An arginine projects from a helix of the target, an Lrp/AsnC family transcriptional regulator from Actinomycetes, and meets both aromatic and acidic side chains of a 65-residue minibinder. More arginines lie along the same helix, and leucines line the neighbouring strands. Every structure and effect described here comes from comparing computed models of the complex, and none is measured.

Target sequence, possibly one domain of the protein: MSALPVPAPRLDELDVALLHALRADGRAPAGTLAERLCVTEAAVNARLRRLAADGVLTGVRAEVDPVALGRPLLAVVRVRYGPQPLDFTRLAAHFPAVQSGFALAGEADLELHLACIDGRELRAVVHGLRRAGAAHVHAELVLRRLTTTAAATTD

Starting binder: SVTADDAFDAIDELAEQHAANPPGLTKEQLEKAARVLQEALEGEMEEEDKEFFRILLAQIEEEAQ

Predicted starting complex, target first:
Amino acid sequence: MSALPVPAPRLDELDVALLHALRADGRAPAGTLAERLCVTEAAVNARLRRLAADGVLTGVRAEVDPVALGRPLLAVVRVRYGPQPLDFTRLAAHFPAVQSGFALAGEADLELHLACIDGRELRAVVHGLRRAGAAHVHAELVLRRLTTTAAATTD
Amino acid sequence: SVTADDAFDAIDELAEQHAANPPGLTKEQLEKAARVLQEALEGEMEEEDKEFFRILLAQIEEEAQ
């Protein structure tokens, strides 16, 4: 009887090209992708459905300017836990500035990515983390957001 | 005199300048913010605010290099 784990998805060259095109433009219509890749629109749609079902295409999200949302102060906060780990879900619920984070295996235990209204909100997060039991809290302003554009081409 | 409020204003201005200018902050903008924070730190304020501003000042001065 097959009880073996499902193998990792395999991607062919068209799958990769399709995923790169979507990373560059998440709203690219299937017809545009089909023309660009010299395949039918039906082939594009079938591949996209499979890539989503396989968990390779994990989602499509809007990128939103935090200034337009009234949160222009971007910061990264790194936390070393005290005696007890901090719960990210509770932190995010308590501090609206928290947008995302990583649990880390290095000198910091938690890295939080913030979009704050102003410096007073950032300070409130730093002080709140210390009061919640963090042994060390370090904050840095984001001076520039760096991105990569997924290239559609290879050689 | 330069207060903690002035230091917070300088940080907020720096963030707005960065958000409005994708190429990044100029050395002059960074140095202006650093001077405000340095002067504020010479005055009286809560120790926790001093710690907060010292951390940010170190980053701002490094980036101005």
């Amino acid at each position: 009887m097959s009880a073996l784990p499902v193998p990792a998805p395999r991607l062919d060259e068209l799958d990769v090209a399709l995923l790169h095109a979507l990373r560059a433009d998440g709203r690219a219509p299937a017809g545009t992708l089909a023309e660009r890749l010299c395949v039918t629109e039906a082939a594009v749609n079938a591949r996209l459905r499979r890539l989503a079902a396989d968990g390779v295409l994990t989602g499509v999200r809007a990128e939103v300017d935090p200034v337009a949302l009234g949160r222009p102060l971007l910061a990264v906060v790194r936390v070393r836990y005290g005696p007890q780990p901090l719960d990210f879900t509770r932190l995010a619920a308590h501090f609206p500035a928290v947008q995302s984070g990583f649990a880390l295996a290095g000198e910091a235990d938690l890295e939080l990515h913030l979009a704050c209204i102003d410096g007073r909100e950032l300070r409130a997060v730093v002080h709140g983390l210390r009061r919640a039991g963090a042994a060390h809290v370090h904050a840095e302003l984001v001076l520039r957001r760096l991105t990569t554009t997924a290239a559609a081409t290879t050689d | 005199s330069v207060t903690a409020d002035d230091a917070f204003d300088a940080i907020d201005e720096l963030a707005e300048q960065h958000a409005a200018n994708p190429p990044g902050l100029t050395k002059e903008q960074l140095e202006k913010a650093a001077r405000v924070l340095q002067e504020a730190l010479e005055g009286e304020m809560e120790e926790e605010d001093k710690e907060f501003f010292r951390i940010l000042l170190a980053q701002i001065e490094e980036e101005a290099q």

That arginine is target R123. From the binder's first helix, F8 lies against it and against G119 and R120, while D5 pairs with R120. Binder I11 and A15 meet target L141 and L73, and H18 hydrogen-bonds to the backbone of L143 and R144. The binder's third helix runs from the arginine-rich target helix across to L141 and L143. Each candidate is compared with the current lead, initially this starting design, and every mutation is in the binder.

Q59W replaces a third-helix glutamine that rests on target E140 and L141 and hydrogen-bonds to the L141 backbone. Predicted binding is essentially unchanged, and the lead stays. Tryptophan covers the same residues without the hydrogen bond. Binder I55 gains target V137 and H138, L56 trades L141 for A139, and E63 leaves L143, so gains and losses may cancel.

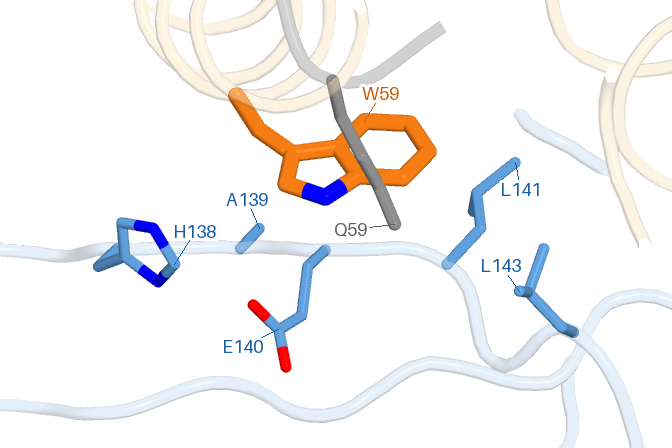
Q59W beside target H138 to L141 and L143, with the old side chain gray, the new one orange and target residues blue. Here and below, any dashes link polar atoms that lie close in one sampled model; the text goes by what most predictions agree on, which may be fewer bonds.

Q59N shortens the same glutamine, the partner of target E140 and L141, by one carbon. The mutation is predicted to be harmless, with no gain worth keeping. Asparagine still touches E140 and bonds to the L141 backbone, though it no longer packs against L141. The smaller amide seems an adequate substitute in this setting.

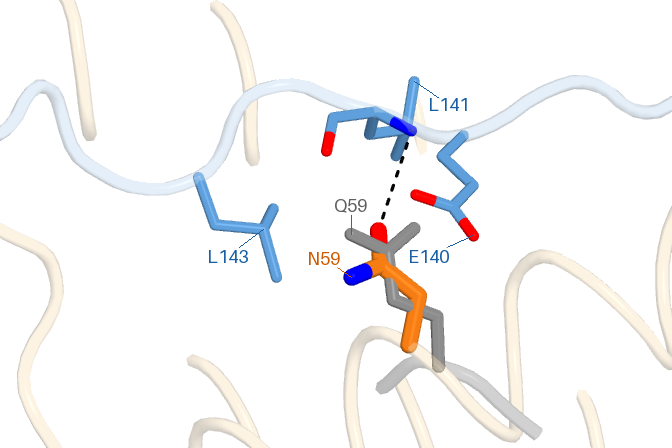
Q59N with target E140, L141 and L143.

E48S removes a third-helix glutamate that leans on target H127. It is predicted to be tolerated, and the lead is unchanged. Serine hydrogen-bonds to target R123 instead, and binder A15 picks up target P72. The H127 contact appears replaceable.

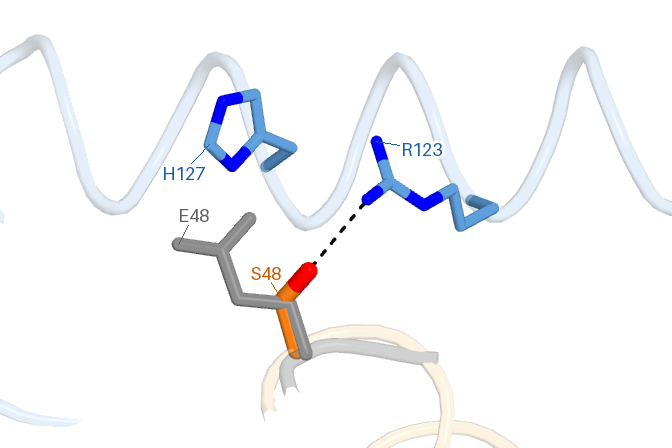
E48S with target R123 and H127.

D49E lengthens the neighbouring aspartate, which forms a salt bridge with target R123. This candidate is expected to bind about as well as the current lead and is set aside. Glutamate preserves the bridge and also lies along the arginine, whose flexible side chain can probably accommodate either length of acid.

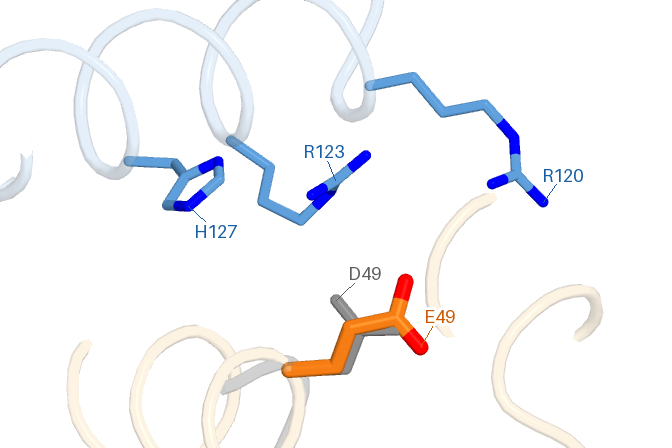
D49E among target R120, R123 and H127.

F52R puts arginine in place of a third-helix phenylalanine that sits against target L122 and R123. Predicted binding is much weaker, and the mutation is dropped. The model cannot place this binder reliably, so its contacts are unknown. A likely cause is that a nonpolar surface is exchanged for a positive charge, next to a leucine and among the target's own arginines.

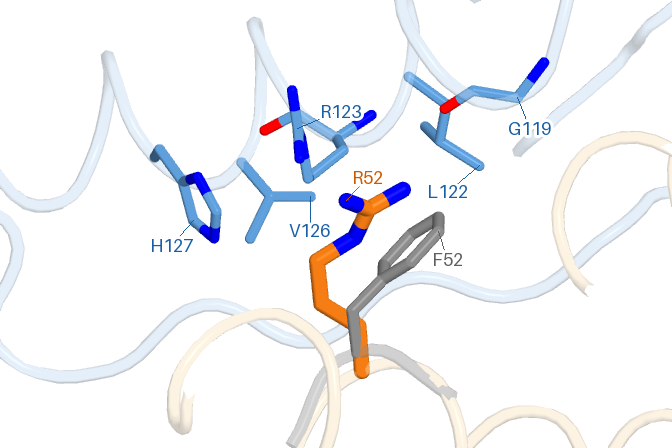
F52R laid onto the earlier design's pose, with target G119, L122, R123, V126 and H127.

E51S takes away the third-helix glutamate that pairs with target R130. The change is predicted to be harmless but brings no advantage, so the lead stands. Serine only grazes R130. Salt bridges near solvent often contribute little because water competes for both charges, and that may apply here.

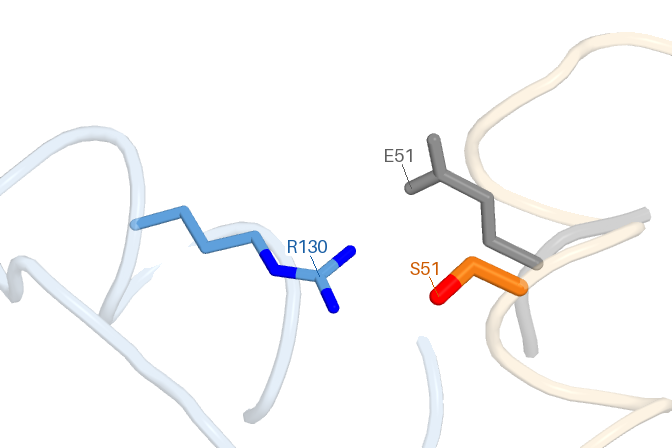
E51S with target R130.

G24W adds a large ring at a loop glycine that has only marginal contact with target R144. Predicted binding stays about level, and glycine is retained. Tryptophan does settle against R144, but the added contact may be too peripheral to matter, or may be offset by lost loop flexibility.

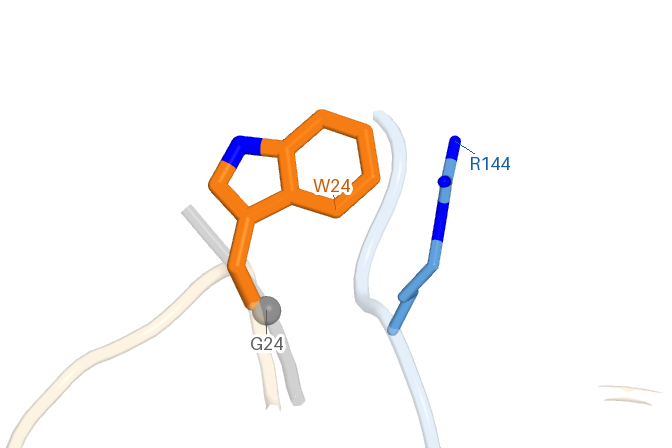
G24W with target R144.

Q59V swaps the glutamine at target E140 and L141, along with its hydrogen bond, for a small branched hydrocarbon. The candidate is expected to be a weaker binder and is discarded. No dependable pose emerges. Loss of the hydrogen bond is an incomplete explanation, since tryptophan also lacks it. Valine may be too short to reach the strand, or its branching near the backbone may sit poorly in the helix.

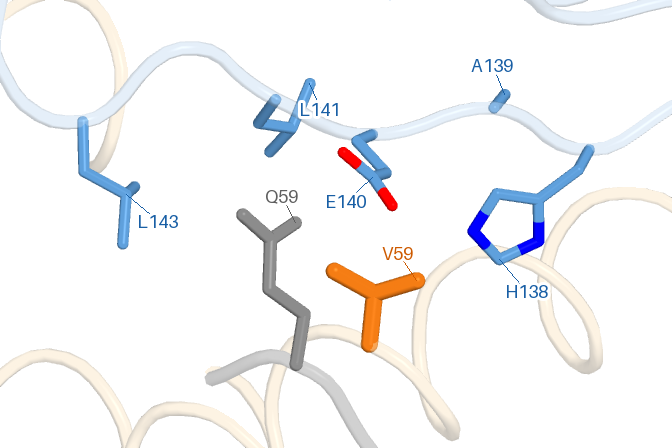
Q59V with target H138 to L141 and L143.

F52L exchanges the ring lying on target L122 and R123 for a smaller aliphatic group. It is predicted to be tolerated, and phenylalanine remains in the lead. Leucine keeps R123 but loses L122, while binder D49 now rests against R123 too. Set beside the arginine variant, this suggests that nonpolar character matters more here than an aromatic ring.

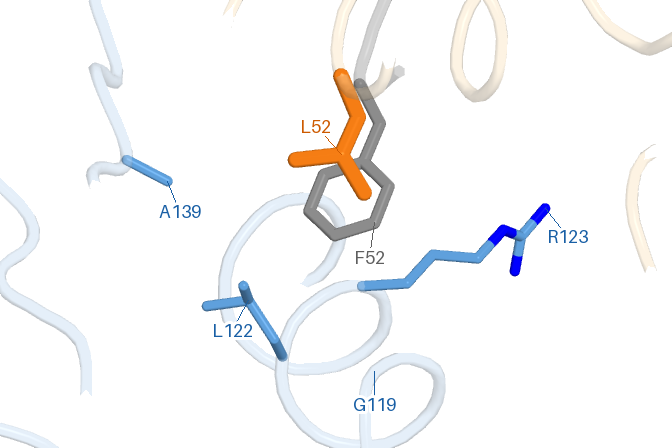
F52L with target G119, L122, R123 and A139.

P23E replaces a proline in the loop after the first helix, where it scarcely reaches target R144. Predicted binding is much stronger, and this candidate becomes the current lead. Glutamate makes no more contact with R144 than proline did, so the contacts do not explain the gain. Proline restricts backbone geometry, and removing it may let the loop take a shape that suits the complex.

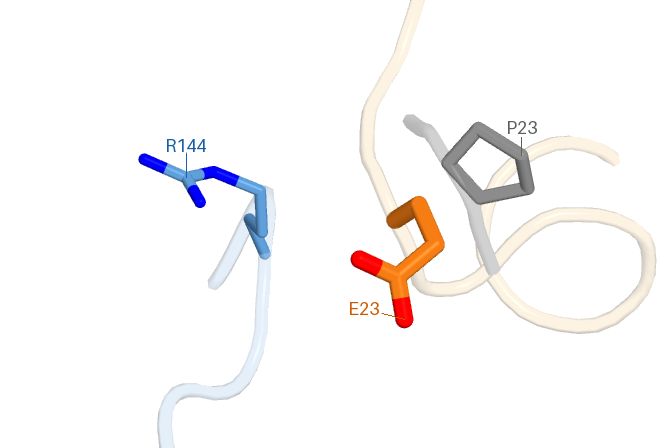
P23E with target R144.

I55E places an acid at a third-helix isoleucine that rests on target A139. The mutation is predicted to be advantageous and joins P23E in the current lead. The glutamate forms a salt bridge with target R130. Binder H18 gains hydrogen bonds to the backbone of L143 and R144 and packs against R144, while Q59 stops packing on L141. An acid plausibly suits this border between the strand and the basic helix, although the adjustment at H18 may also contribute.

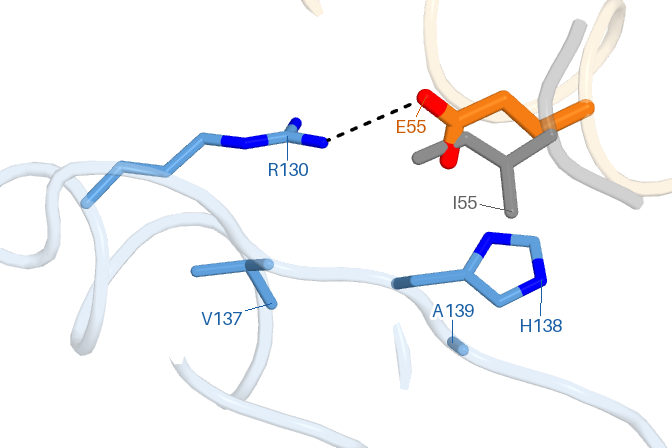
I55E with target R130, V137, H138 and A139.

D49A strips the carboxylate from the aspartate paired with target R123. Predicted binding is about the same, and the lead keeps its aspartate. Alanine hardly reaches the arginine, but binder E46 forms a salt bridge with it instead. A nearby acid can apparently cover for the missing one, so this does not show that R123 can go unpartnered.

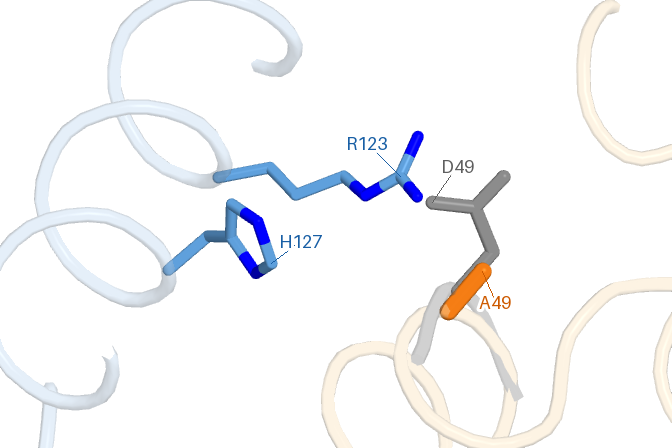
D49A with target R123 and H127.

E23D shortens the loop glutamate, which only brushes target R144. The effect on predicted binding is neutral, and glutamate stays. Aspartate is similarly remote from R144, and binder E48 gains contact with target R123. Side-chain reach seems unimportant at this loop position.

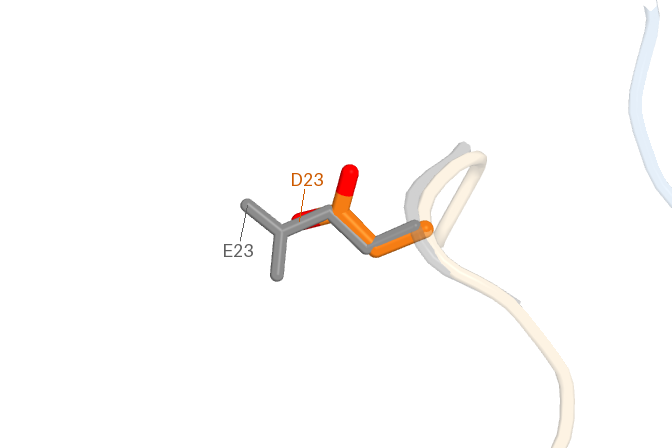
E23D, with no target residue close enough to be drawn.

E51D shortens the glutamate that shares target R130 with binder E55. It is predicted to be tolerated and is not carried forward. Aspartate finds no lasting partner, and binder H18 loses its hydrogen bond and packing with target R144. As with serine, giving up this salt bridge appears to cost little.

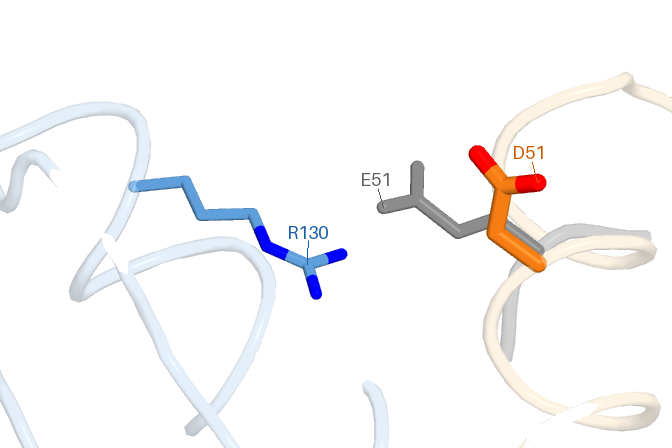
E51D with target R130.

L56K introduces a charge at a third-helix leucine that lies against target L141. The mutation is predicted to be severely damaging, and the lead keeps leucine. Lysine still touches L141 and adds a hydrogen bond to the A139 backbone, while binder H18 loses its bond to the R144 backbone. The new bond probably cannot repay the cost of moving an ammonium group out of water into nonpolar surroundings.

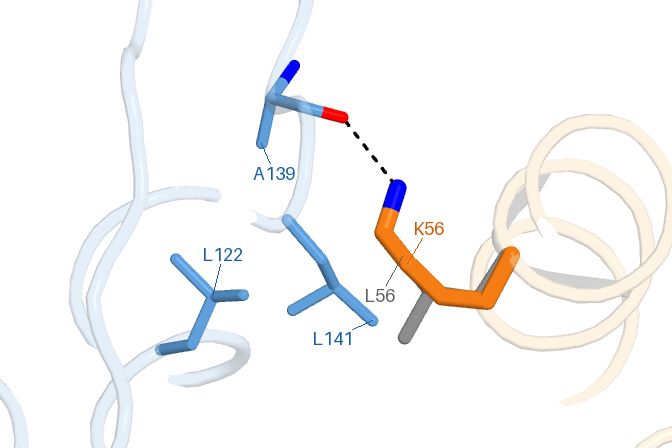
L56K with target L122, A139 and L141.

E23T removes the charge from the loop glutamate at the fringe of target R144. The candidate is expected to be neither a stronger nor a weaker binder, so the lead holds. Threonine also makes only glancing contact. Since glutamate, aspartate and threonine fare alike, the earlier gain more likely comes from losing proline than from attraction to R144.

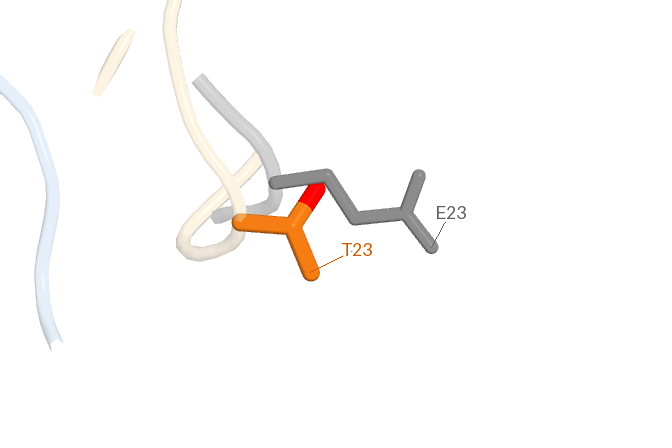
E23T, with no target residue close enough to be drawn.

Q59N is now made alongside P23E/I55E, where the glutamine touches target E140 and hydrogen-bonds to the backbone of A139 and L141. It is predicted to be helpful and enters the current lead. Asparagine gives up the A139 bond, keeps the L141 bond and packs on both E140 and L141. Binder L14 gains target L143 and E16 gains P72. Binder H18 moves its hydrogen bonding from the backbone of L143 and R144 to that of V142, and no longer packs against R144. The shorter amide may let the binder seat differently along the strand. The same mutation is neutral in the starting design, so its value seems to depend on one or both earlier changes.

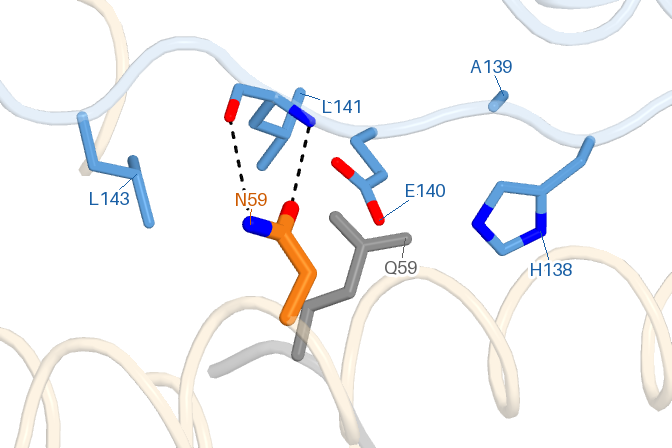
Q59N in the P23E/I55E design, with target H138 to L141 and L143.

The best design overall carries P23E/I55E/Q59N. It is expected to be a much stronger binder than the starting design, and its interface is modelled with confidence.

Final binder: SVTADDAFDAIDELAEQHAANPEGLTKEQLEKAARVLQEALEGEMEEEDKEFFRELLANIEEEAQ

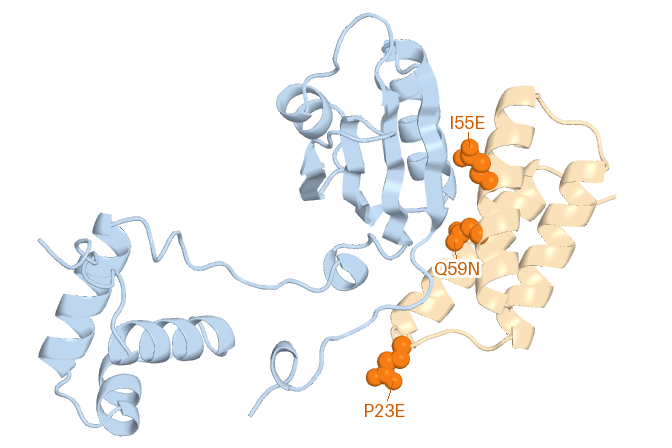
The whole final complex, with the target pale blue, the binder pale orange and side chains that differ from the start as orange spheres.

The predictions favor a nonpolar centre against target L122, V126, L141 and the stem of R123. Binder position 52 accepts phenylalanine or leucine, and position 56 is best left as leucine. A positive charge at either is predicted to be very harmful. Binder F8 covers target G119, R120 and R123 in the final model, and L14, A15 and I60 meet target L143, L73 and L141, although these positions are untested.

Beside that centre, the predictions favor polar side chains that can hydrogen-bond to the target's strand. Glutamate is preferred to isoleucine at binder position 55. It first pairs with target R130, but in the final model it bonds to H138 and the A139 backbone. At position 59, asparagine bonded to the L141 backbone is favored once the other two mutations are present, while valine, tried in the starting design, is one to avoid.

The surrounding target arginines face binder acids, yet the salt bridges from positions 49 and 51 can each be given up with little predicted cost, and extra bulk at position 24 adds no clear benefit. At loop position 23, the predictions favor avoiding proline, with glutamate, aspartate and threonine serving about equally well.